A protein surface that mixes carboxylates with exposed nonpolar side chains poses an awkward problem: a binder must cover the hydrophobic groups while compensating any charges it strips of water. The site considered here, on a YCII-related domain-containing protein from Pseudomonadota, spreads such a mixture across helices and loops.

The target sequence is: MHIIFLRFGSNRAQASEHAAAHLQWIQQGISSGVFLLAGSLDQAQGGVVLATGIDRAEIERVVAEDPFVAHGIVDAEIRSITPARMAEGMAALLRDVDESAAAG

The binder is an antibody Fv, which starts as: VH: EVQLVQSGAEVKKPGSSVKVSCKASGGTFSNYAYSWVRQAPGQGLEWMGGIFPLLGTTNYAQKFQGRVTITADESTSTAYMELSSLRSEDTAVYYCARGLGRYLSAYSWGQGTLVTVSS VL: NFMLTQPHSVSESPGKTVTISCTRSSGKIYWNPVYWYQQRPGSAPTTVIYRNRKRASGVPDRFSGSIDSSSNSASLTISGLKTEDEADYYCQSSDDPGYILVFGGGTKLTVL

Computed backbone of the complex, before any changes:
């Protein structure tokens, strides 16, 4: 599972020019099931995406495709985690990323 | 350990229906996605559709839309595939497969169920 | 709405290495994980690689999977070929995780 922080960077003023393409990138992630959630950080600091289903190497490529990342509108920080405890419904959404959970 | 056990072979007449069962063991039944995949003699694998029982969502390949019904019964840990309006070209081995979670991937496979459609 | 293209057949001698390709026709290969299945004659398929490169339980480490973003393809590589590796091999991916699956056409591996 990956927590992706998309904090506004030096080219923030260009956001309106790329907003439609950025939303298409978000929609692709939601439709593919890679993105579980996309939202805003408090105090207009940028966005956050919660991702699953692919490994660190693949999620780095996915994030590099974000038009906001590609144009320096946001700076991306990816934090990969191994979920340990979660609500029952969440476990079903995350299990396909970990064979050990499927085996047990 | 054996995870998916399917119902036995069937011989059907054209125009009838068949319902194949797939009993799952290991893990919580509703936490996995289940797919149905068929293989005609000498042919490759063909995905028919799948179900994620926890969310109650079903998806069908366009080719089978309107003829296939996929269901699940959590109380018996069993997935079902029903194919209606059978034709001779529906003669195939029908596999169930379980993914690793919400992805309709085929990780664990059932033994297969031969369905023969002949007059 | 995409296809996965595999070579129809490949052959190689025992002890050698073979690579089976799987090319995605549209969409980026790294958005949806690739799985690889082995099917011996008269048997059900078994999973050898899941999530691009992970070996399923009990699969020897001479089996490996990779993806190549530039060619938009996945590869199954089998080193140290054994006669028991003679089988049909299928790749699989999806358009949306949990919604639509697509199999490649399959590759017959002959070990001579």
């Amino acid at each position: 599972m990956h927590i992706i922080f998309l904090r506004f960077g030096s080219n923030r003023a260009q956001a309106s020019e790329h907003a439609a393409a950025h939303l298409q990138w978000i929609q692709q992630g939601i439709s593919s099931g890679v993105f579980l959630l996309a939202g805003s950080l408090d105090q207009a600091q940028g966005g956050v995406v919660l991702a699953t289903g692919i490994d660190r190497a693949e999620i780095e490529r996915v994030v590099a495709e974000d038009p906001f990342v590609a144009h320096g509108i946001v700076d991306a920080e990816i934090r990969s985690i191994t979920p340990a405890r979660m609500a029952e419904g969440m476990a079903a959404l995350l299990r396909d990323v970990d064979e050990s959970a499927a085996a047990g | 350990e054996v995870q998916l056990v399917q119902s036995g072979a069937e011989v059907k007449k054209p125009g009838s229906s068949v319902k194949v069962s797939c009993k799952a063991s290991g893990g919580t039944f509703s936490n996995y996605a289940y797919s149905w995949v068929r293989q005609a003699p000498g042919q490759g694998l063909e995905w028919m559709g799948g179900i994620f029982p926890l969310l109650g969502t079903t998806n069908y390949a366009q080719k089978f839309q309107g003829r296939v019904t996929i269901t699940a019964d959590e109380s018996t840990s069993t997935a079902y595939m029903e194919l209606s309006s059978l034709r001779s070209e529906d003669t195939a081995v029908y596999y169930c497969a379980r993914g690793l979670g919400r992805y309709l991937s085929a990780y664990s496979w059932g033994q297969g169920t031969l369905v023969t459609v002949s007059s | 709405n995409f296809m996965l293209t595999q070579p129809h057949s490949v052959s190689e001698s025992p002890g050698k290495t073979v690579t089976i390709s799987c090319t995605r026709s549209s969409g980026k290969i790294y958005w949806n994980p690739v799985y690889w299945y082995q099917q011996r004659p008269g048997s059900a398929p078994t999973t050898v690689i899941y999530r691009n490169r992970k070996r399923a339980s009990g699969v020897p480490d001479r089996f490996s999977g990779s993806i190549d973003s530039s060619s938009n393809s996945a590869s199954l590589t089998i080193s140290g070929l054994k006669t028991e590796d003679e089988a049909d091999y299928y790749c699989q991916s999806s358009d949306d995780p949990g919604y639509i699956l697509v199999f490649g056409g399959g590759t017959k591996l002959t070990v001579l």

Residues are numbered sequentially along each chain. All structures and outcomes come from computational prediction, and none from laboratory measurement.

At the outset, light-chain CDR-L1 lies against the helices bearing target W25 and V62, CDR-L2 faces target D55 and E58, and heavy-chain CDR-H3 reaches target G33 and L93. Each variant is made from, and compared with, the best design so far, called the working design.

Heavy-chain R102→L is predicted to be severely damaging. The CDR-H3 arginine hydrogen-bonds to the backbone of target G33 and rests against that residue and L93. Leucine offers nonpolar surface but no side-chain donor, which may explain why the variant cannot be placed reliably on the target.

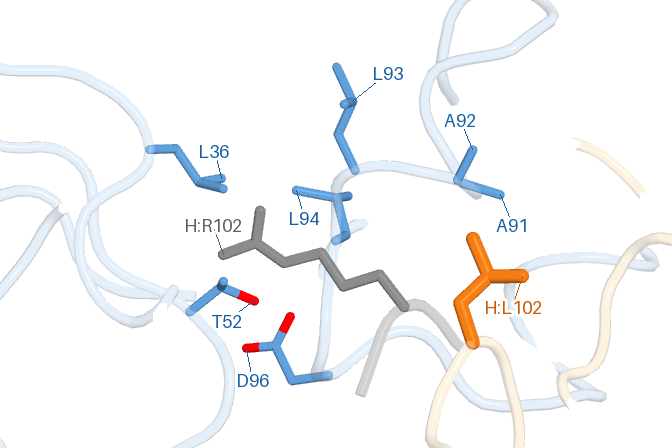
Heavy-chain R102→L, with the old side chain in gray, the new one in orange and target residues, including L36, T52 and L93, in blue. Only one of the repeated predictions is pictured each time, with dashes for its possible hydrogen bonds; a bond that most other predictions lack is treated as absent in the text.

Heavy-chain Y107→S is predicted to be tolerated. The tyrosine leans on target E99, whereas serine hydrogen-bonds to it, and heavy-chain R102 loses its bond to target G33 and its contact with L93. Gains and losses may roughly cancel, and the working design keeps its tyrosine.

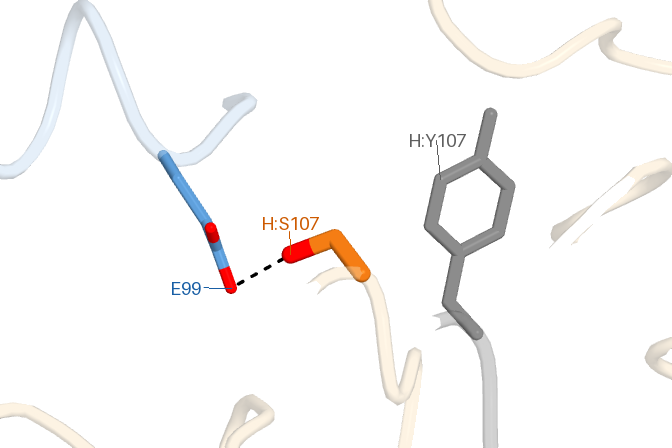
Heavy-chain Y107→S beside target E99.

With light-chain R53→N, the modelled interface deteriorates sharply. This CDR-L2 arginine forms salt bridges with target D55 and E58. Asparagine is neutral and much shorter, so it probably cannot serve these carboxylates, although the variant yields no dependable structure to inspect.

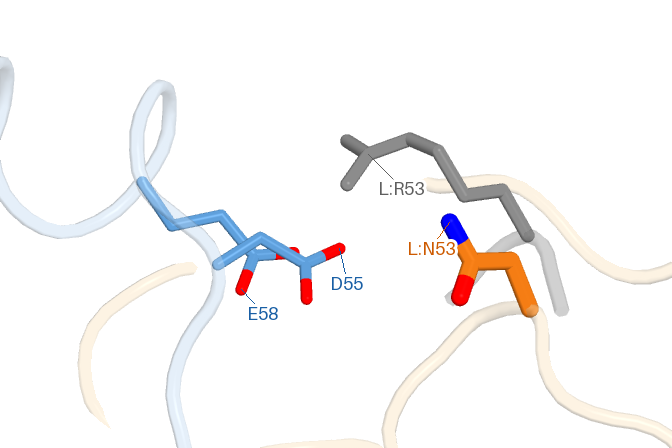
Light-chain R53→N with target D55 and E58.

Light-chain K28→Y + Y30→R is predicted to be highly damaging. K28 only grazes target E65, but Y30 lies along the helix at target E58, R61, V62 and E65, hydrogen-bonding to the last. Losing that ring is the likelier cause, though the mutations are not separated and the new arrangement is uncertain.

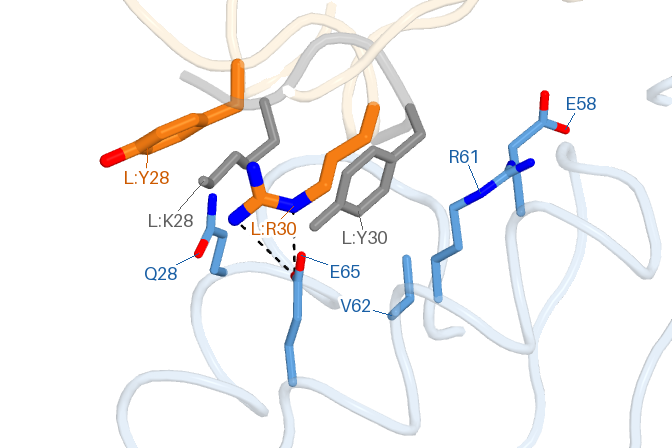
Light-chain K28→Y + Y30→R near target E58, R61, V62 and E65.

The modelled interface deteriorates greatly with light-chain W31→V + R51→K. The tryptophan nestles among target W25, Q28, G29, V34 and V62 and hydrogen-bonds to E65. The arginine pairs with target D55, contacts D96 and bonds to the V97 backbone. Valine would fill less space and lysine offers fewer donors, so either could account for the lack of a credible complex.

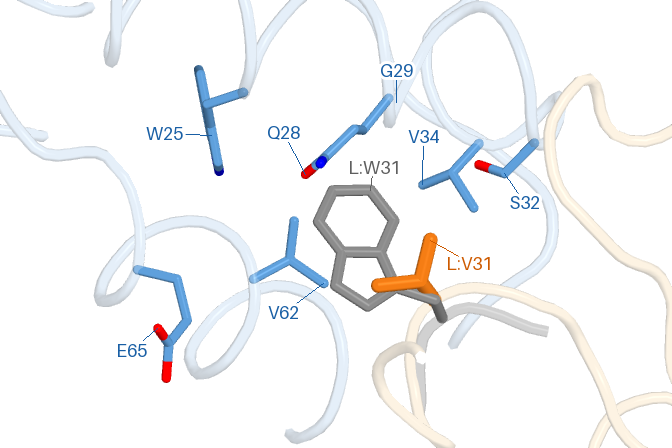
Light-chain W31→V among target W25, Q28, V34, V62 and E65.

Light-chain Y30→M is predicted to be strongly damaging. No trustworthy placement emerges, and here the loss of the tyrosine is isolated. Hydrophobicity alone seems insufficient: flexible methionine lacks both the flat ring that covers the target helix and the hydroxyl that reaches target E65.

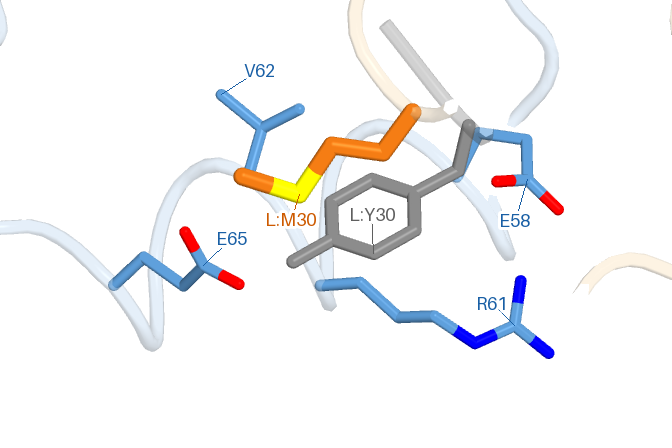
Light-chain Y30→M against target E58, R61, V62 and E65.

When heavy-chain R102→N + light-chain Y30→G is introduced, the modelled interface deteriorates drastically. Glycine leaves no side chain for the target helix, and asparagine is probably too short to reproduce the arginine's bond to target G33. The binding geometry is unresolved, as is each mutation's share of the loss.

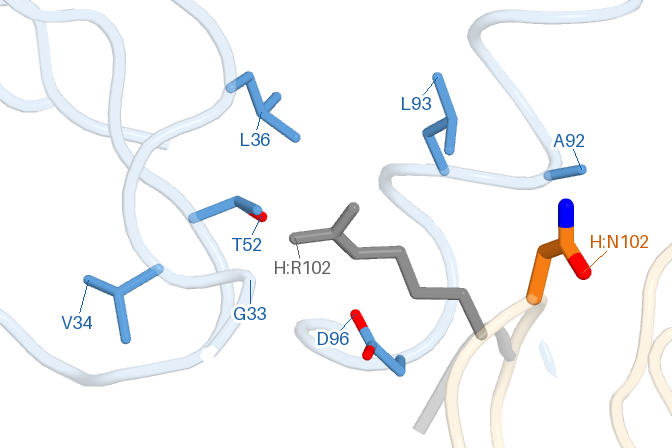
Heavy-chain R102→N, laid onto the earlier design's pose, near target G33, A92 and L93.

Heavy-chain Y103→I + light-chain K54→I is predicted to be very damaging. Y103 merely skirts target S32, G33, V34, T52 and D96, while K54 forms a salt bridge with target D55. Removing that charge is one plausible cause and putting a β-branched residue into CDR-H3 is another; the variant gives no reliable structure to distinguish them.

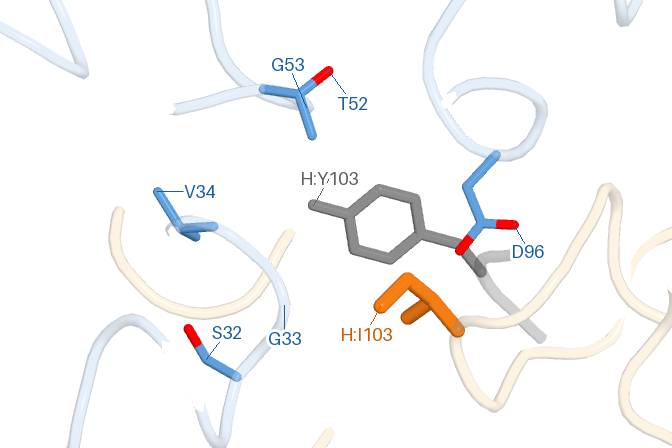
Heavy-chain Y103→I near target S32, G33, T52 and D96.

With light-chain N32→Y, the modelled interface improves. The asparagine hardly reaches target S32, whereas tyrosine lies against it and hydrogen-bonds to target Q28. The longer side chain apparently spans a gap to this helix, outweighing the loss of the bond between light-chain W31 and target E65. This variant becomes the working design.

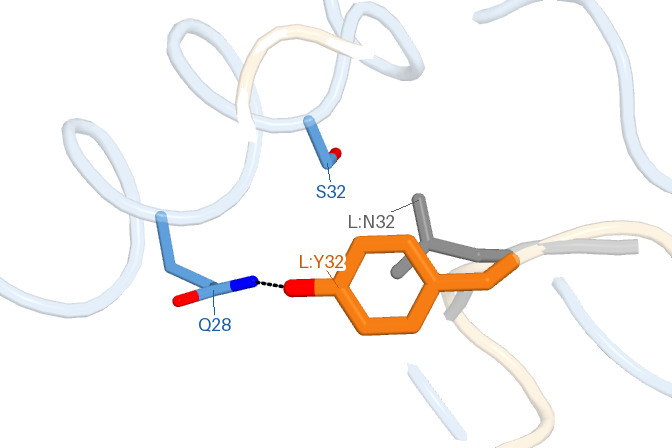
Light-chain N32→Y with target Q28 and S32.

Heavy-chain G26→D + light-chain R53→K is predicted to be severely damaging. G26 is peripheral, just brushing target A103, while R53 is the partner of target D55 and E58. Lysine keeps the charge, so the failure to settle on the target may reflect a need for the broader guanidinium group. A cost from replacing the glycine cannot be excluded.

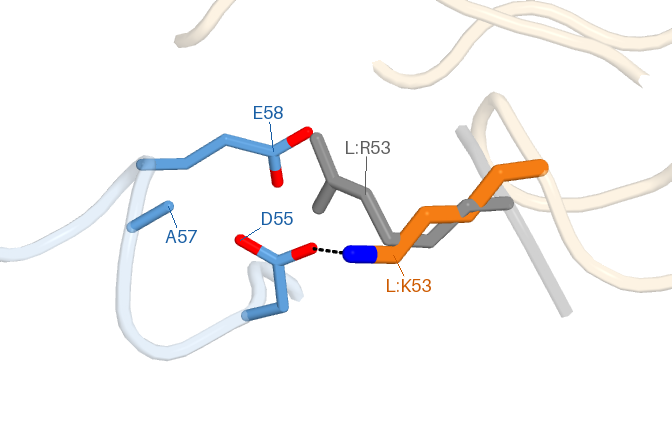
Light-chain R53→K beside target D55, A57 and E58.

Under light-chain W31→R + Y99→G, the modelled interface deteriorates steeply. In the working design W31 contacts target Q28, G29, S32, V34, F35 and V62, while Y99 has no consistent partner. Arginine would bring charge into a largely nonpolar patch, and glycine might loosen CDR-L3, but the variant's position is too uncertain to confirm either idea.

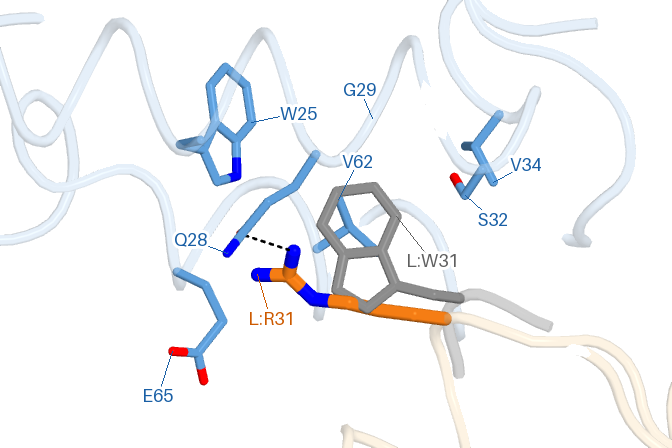
Light-chain W31→R among target W25, Q28, S32, V34 and V62.

Light-chain W31→Q + R51→E is predicted to be heavily damaging. Glutamine gives up the broad indole surface. R51, which now bonds to the backbone of target R95 and lies against R95 and D96, is replaced by a negative charge near target carboxylates. Both changes could contribute, and no well-defined complex results.

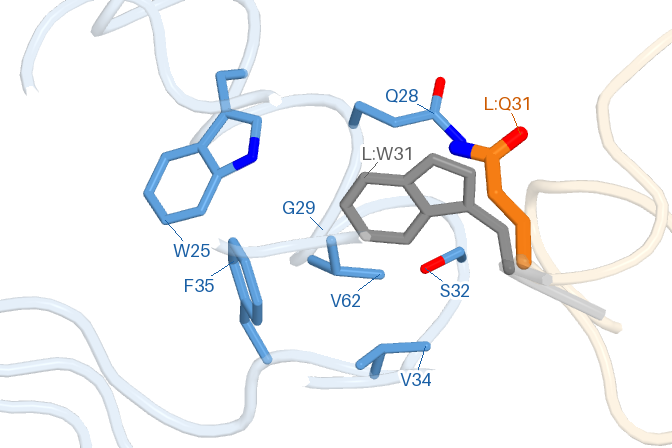
Light-chain W31→Q, laid onto the earlier design's pose, among target W25, V34, F35 and V62.

With heavy-chain R102→W, the modelled interface deteriorates profoundly. Here the arginine touches target A92 and L93 and shares a main-chain hydrogen bond with A92. Tryptophan could in principle keep that bond, yet the variant finds no convincing fit. Together with the leucine result, this suggests that nonpolar bulk cannot replace a long, flexible side chain with a charged tip.

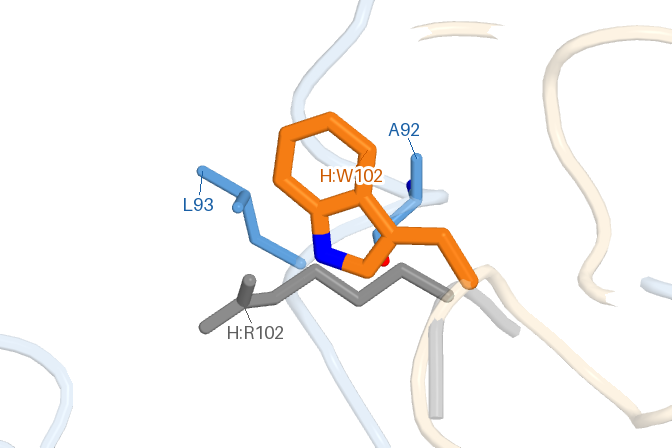
Heavy-chain R102→W beside target A92 and L93.

Heavy-chain Y103→F + light-chain Y32→N is predicted to be damaging. Y103 at this stage hydrogen-bonds to the backbone of target G33 and contacts R95; phenylalanine touches both but cannot make the bond. Asparagine forfeits the bond to target Q28 and most of the contact with S32. Since this undoes an earlier gain, the loss need not come from the phenylalanine.

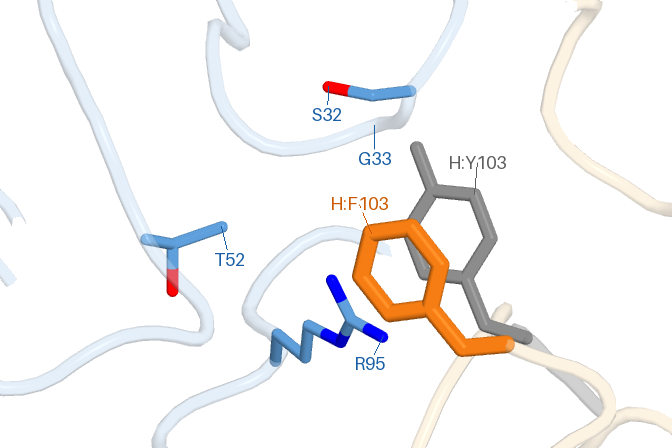
Heavy-chain Y103→F near target S32, G33, T52 and R95.

Heavy-chain A106→P + light-chain D96→S is predicted to be advantageous, and both mutations enter the working design. Neither alanine nor proline engages the target steadily, and serine, like the aspartate, only skims target S31 and S32. Elsewhere, heavy-chain L100 gains contact with target V97. The direct contacts explain little: proline may stiffen CDR-H3, or shedding a negative charge may suit an acidic target.

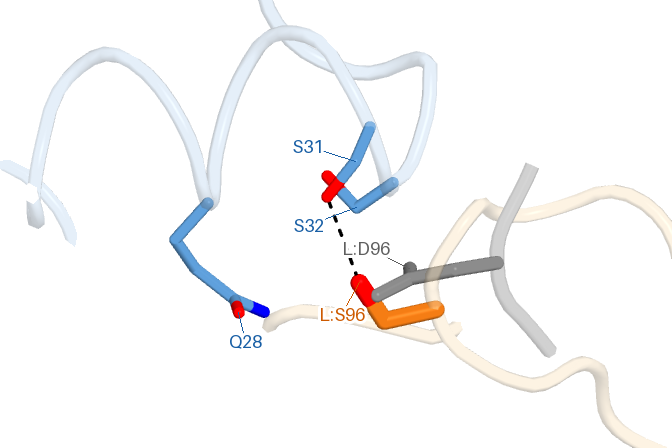
Light-chain D96→S near target Q28, S31 and S32.

The modelled interface deteriorates with light-chain S96→D + G98→P. The restored aspartate rests on target S31, proline loses the glycine's faint contact with that residue, and light-chain W31 parts from target W25. The returning charge or a reshaped CDR-L3 could be responsible, and neither mutation is kept.

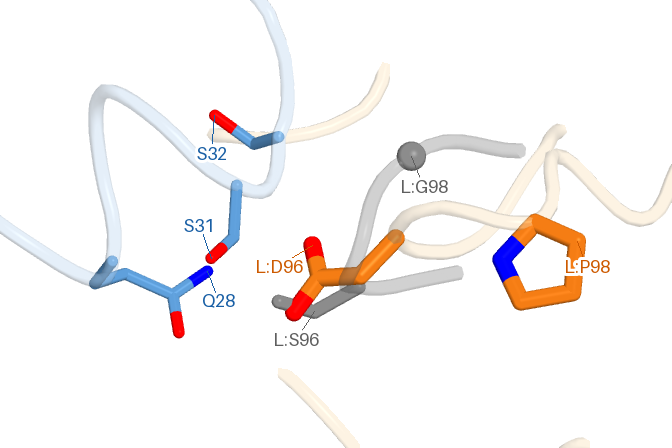
Light-chain S96→D + G98→P with target Q28, S31 and S32.

Light-chain P33→L is predicted to be damaging. Proline sits against target I54, and leucine extends this contact to G53, but the salt bridge from light-chain K54 to target D55 disappears. The larger residue may disturb the neighbouring charge pairs by more than its added surface repays, and the proline stays.

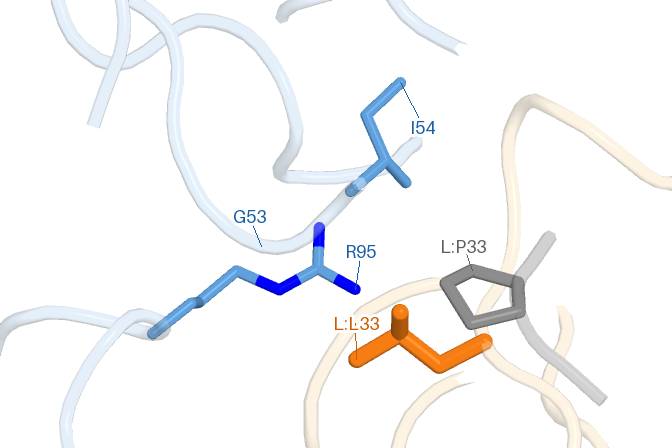
Light-chain P33→L beside target G53, I54 and R95.

With heavy-chain Y103→F alone, the modelled interface improves, and the mutation is retained. In the current working design the tyrosine only brushes target T52 and G53, with no bond to G33. Phenylalanine settles against target G53, and heavy-chain R102 gains contact with target L36. Dropping an unpaired hydroxyl plausibly lets the ring sit closer. The earlier loss with this mutation may therefore stem from light-chain Y32→N, though the backgrounds also differ.

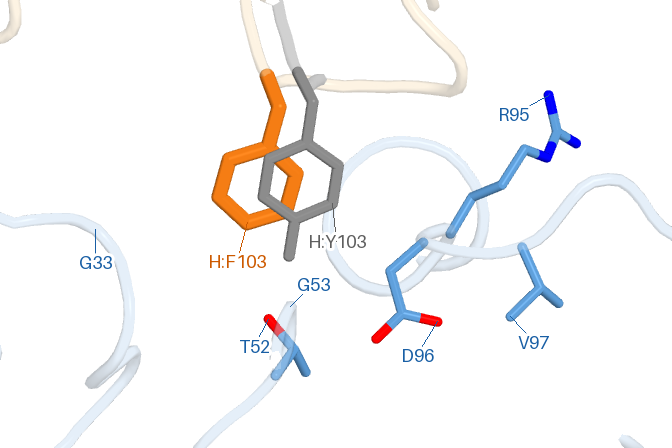
Heavy-chain Y103→F among target G33, T52, G53, R95 and D96.

The best design overall combines heavy-chain Y103→F + A106→P with light-chain N32→Y + D96→S. Its interface is predicted with confidence and ranks far above that of the starting design.

Its sequence is: VH: EVQLVQSGAEVKKPGSSVKVSCKASGGTFSNYAYSWVRQAPGQGLEWMGGIFPLLGTTNYAQKFQGRVTITADESTSTAYMELSSLRSEDTAVYYCARGLGRFLSPYSWGQGTLVTVSS VL: NFMLTQPHSVSESPGKTVTISCTRSSGKIYWYPVYWYQQRPGSAPTTVIYRNRKRASGVPDRFSGSIDSSSNSASLTISGLKTEDEADYYCQSSDSPGYILVFGGGTKLTVL

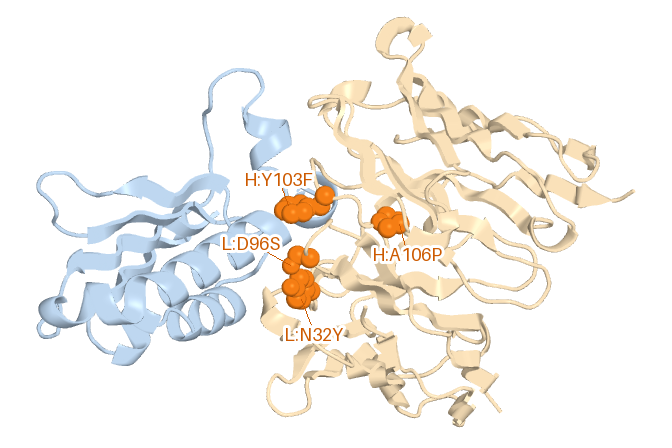
The whole final complex, with the target in pale blue, the binder in pale orange and side chains that differ from the start as orange spheres.

Against this target, the predictions favor aromatic side chains on the helices and basic ones at the adjoining acidic patch. Light-chain Y30 and Y32 each supply a ring and a hydroxyl, bonding to target E65 and Q28 respectively, while light-chain W31 covers the surface around target W25, V34 and V62. Light-chain R51, R53 and K54 converge on target D55, with the arginines also reaching target D96 and E58. The evidence is most direct for Y30, Y32 and R53, because W31, R51 and K54 are changed only alongside other residues.

In CDR-H3, the predictions favor arginine at heavy-chain position 102, where it bonds to the target backbone and lies against target L36 and L93, and phenylalanine at 103. Heavy-chain position 107 accepts tyrosine or serine, and heavy-chain P106 and light-chain S96 are supported as a pair. The changes to avoid are replacing the CDR-L1 aromatics with non-aromatic residues, neutralizing or reversing the CDR-L2 charges, substituting hydrophobic bulk for heavy-chain R102, and enlarging light-chain P33 to leucine. Lysine should not be assumed to stand in for arginine at this site.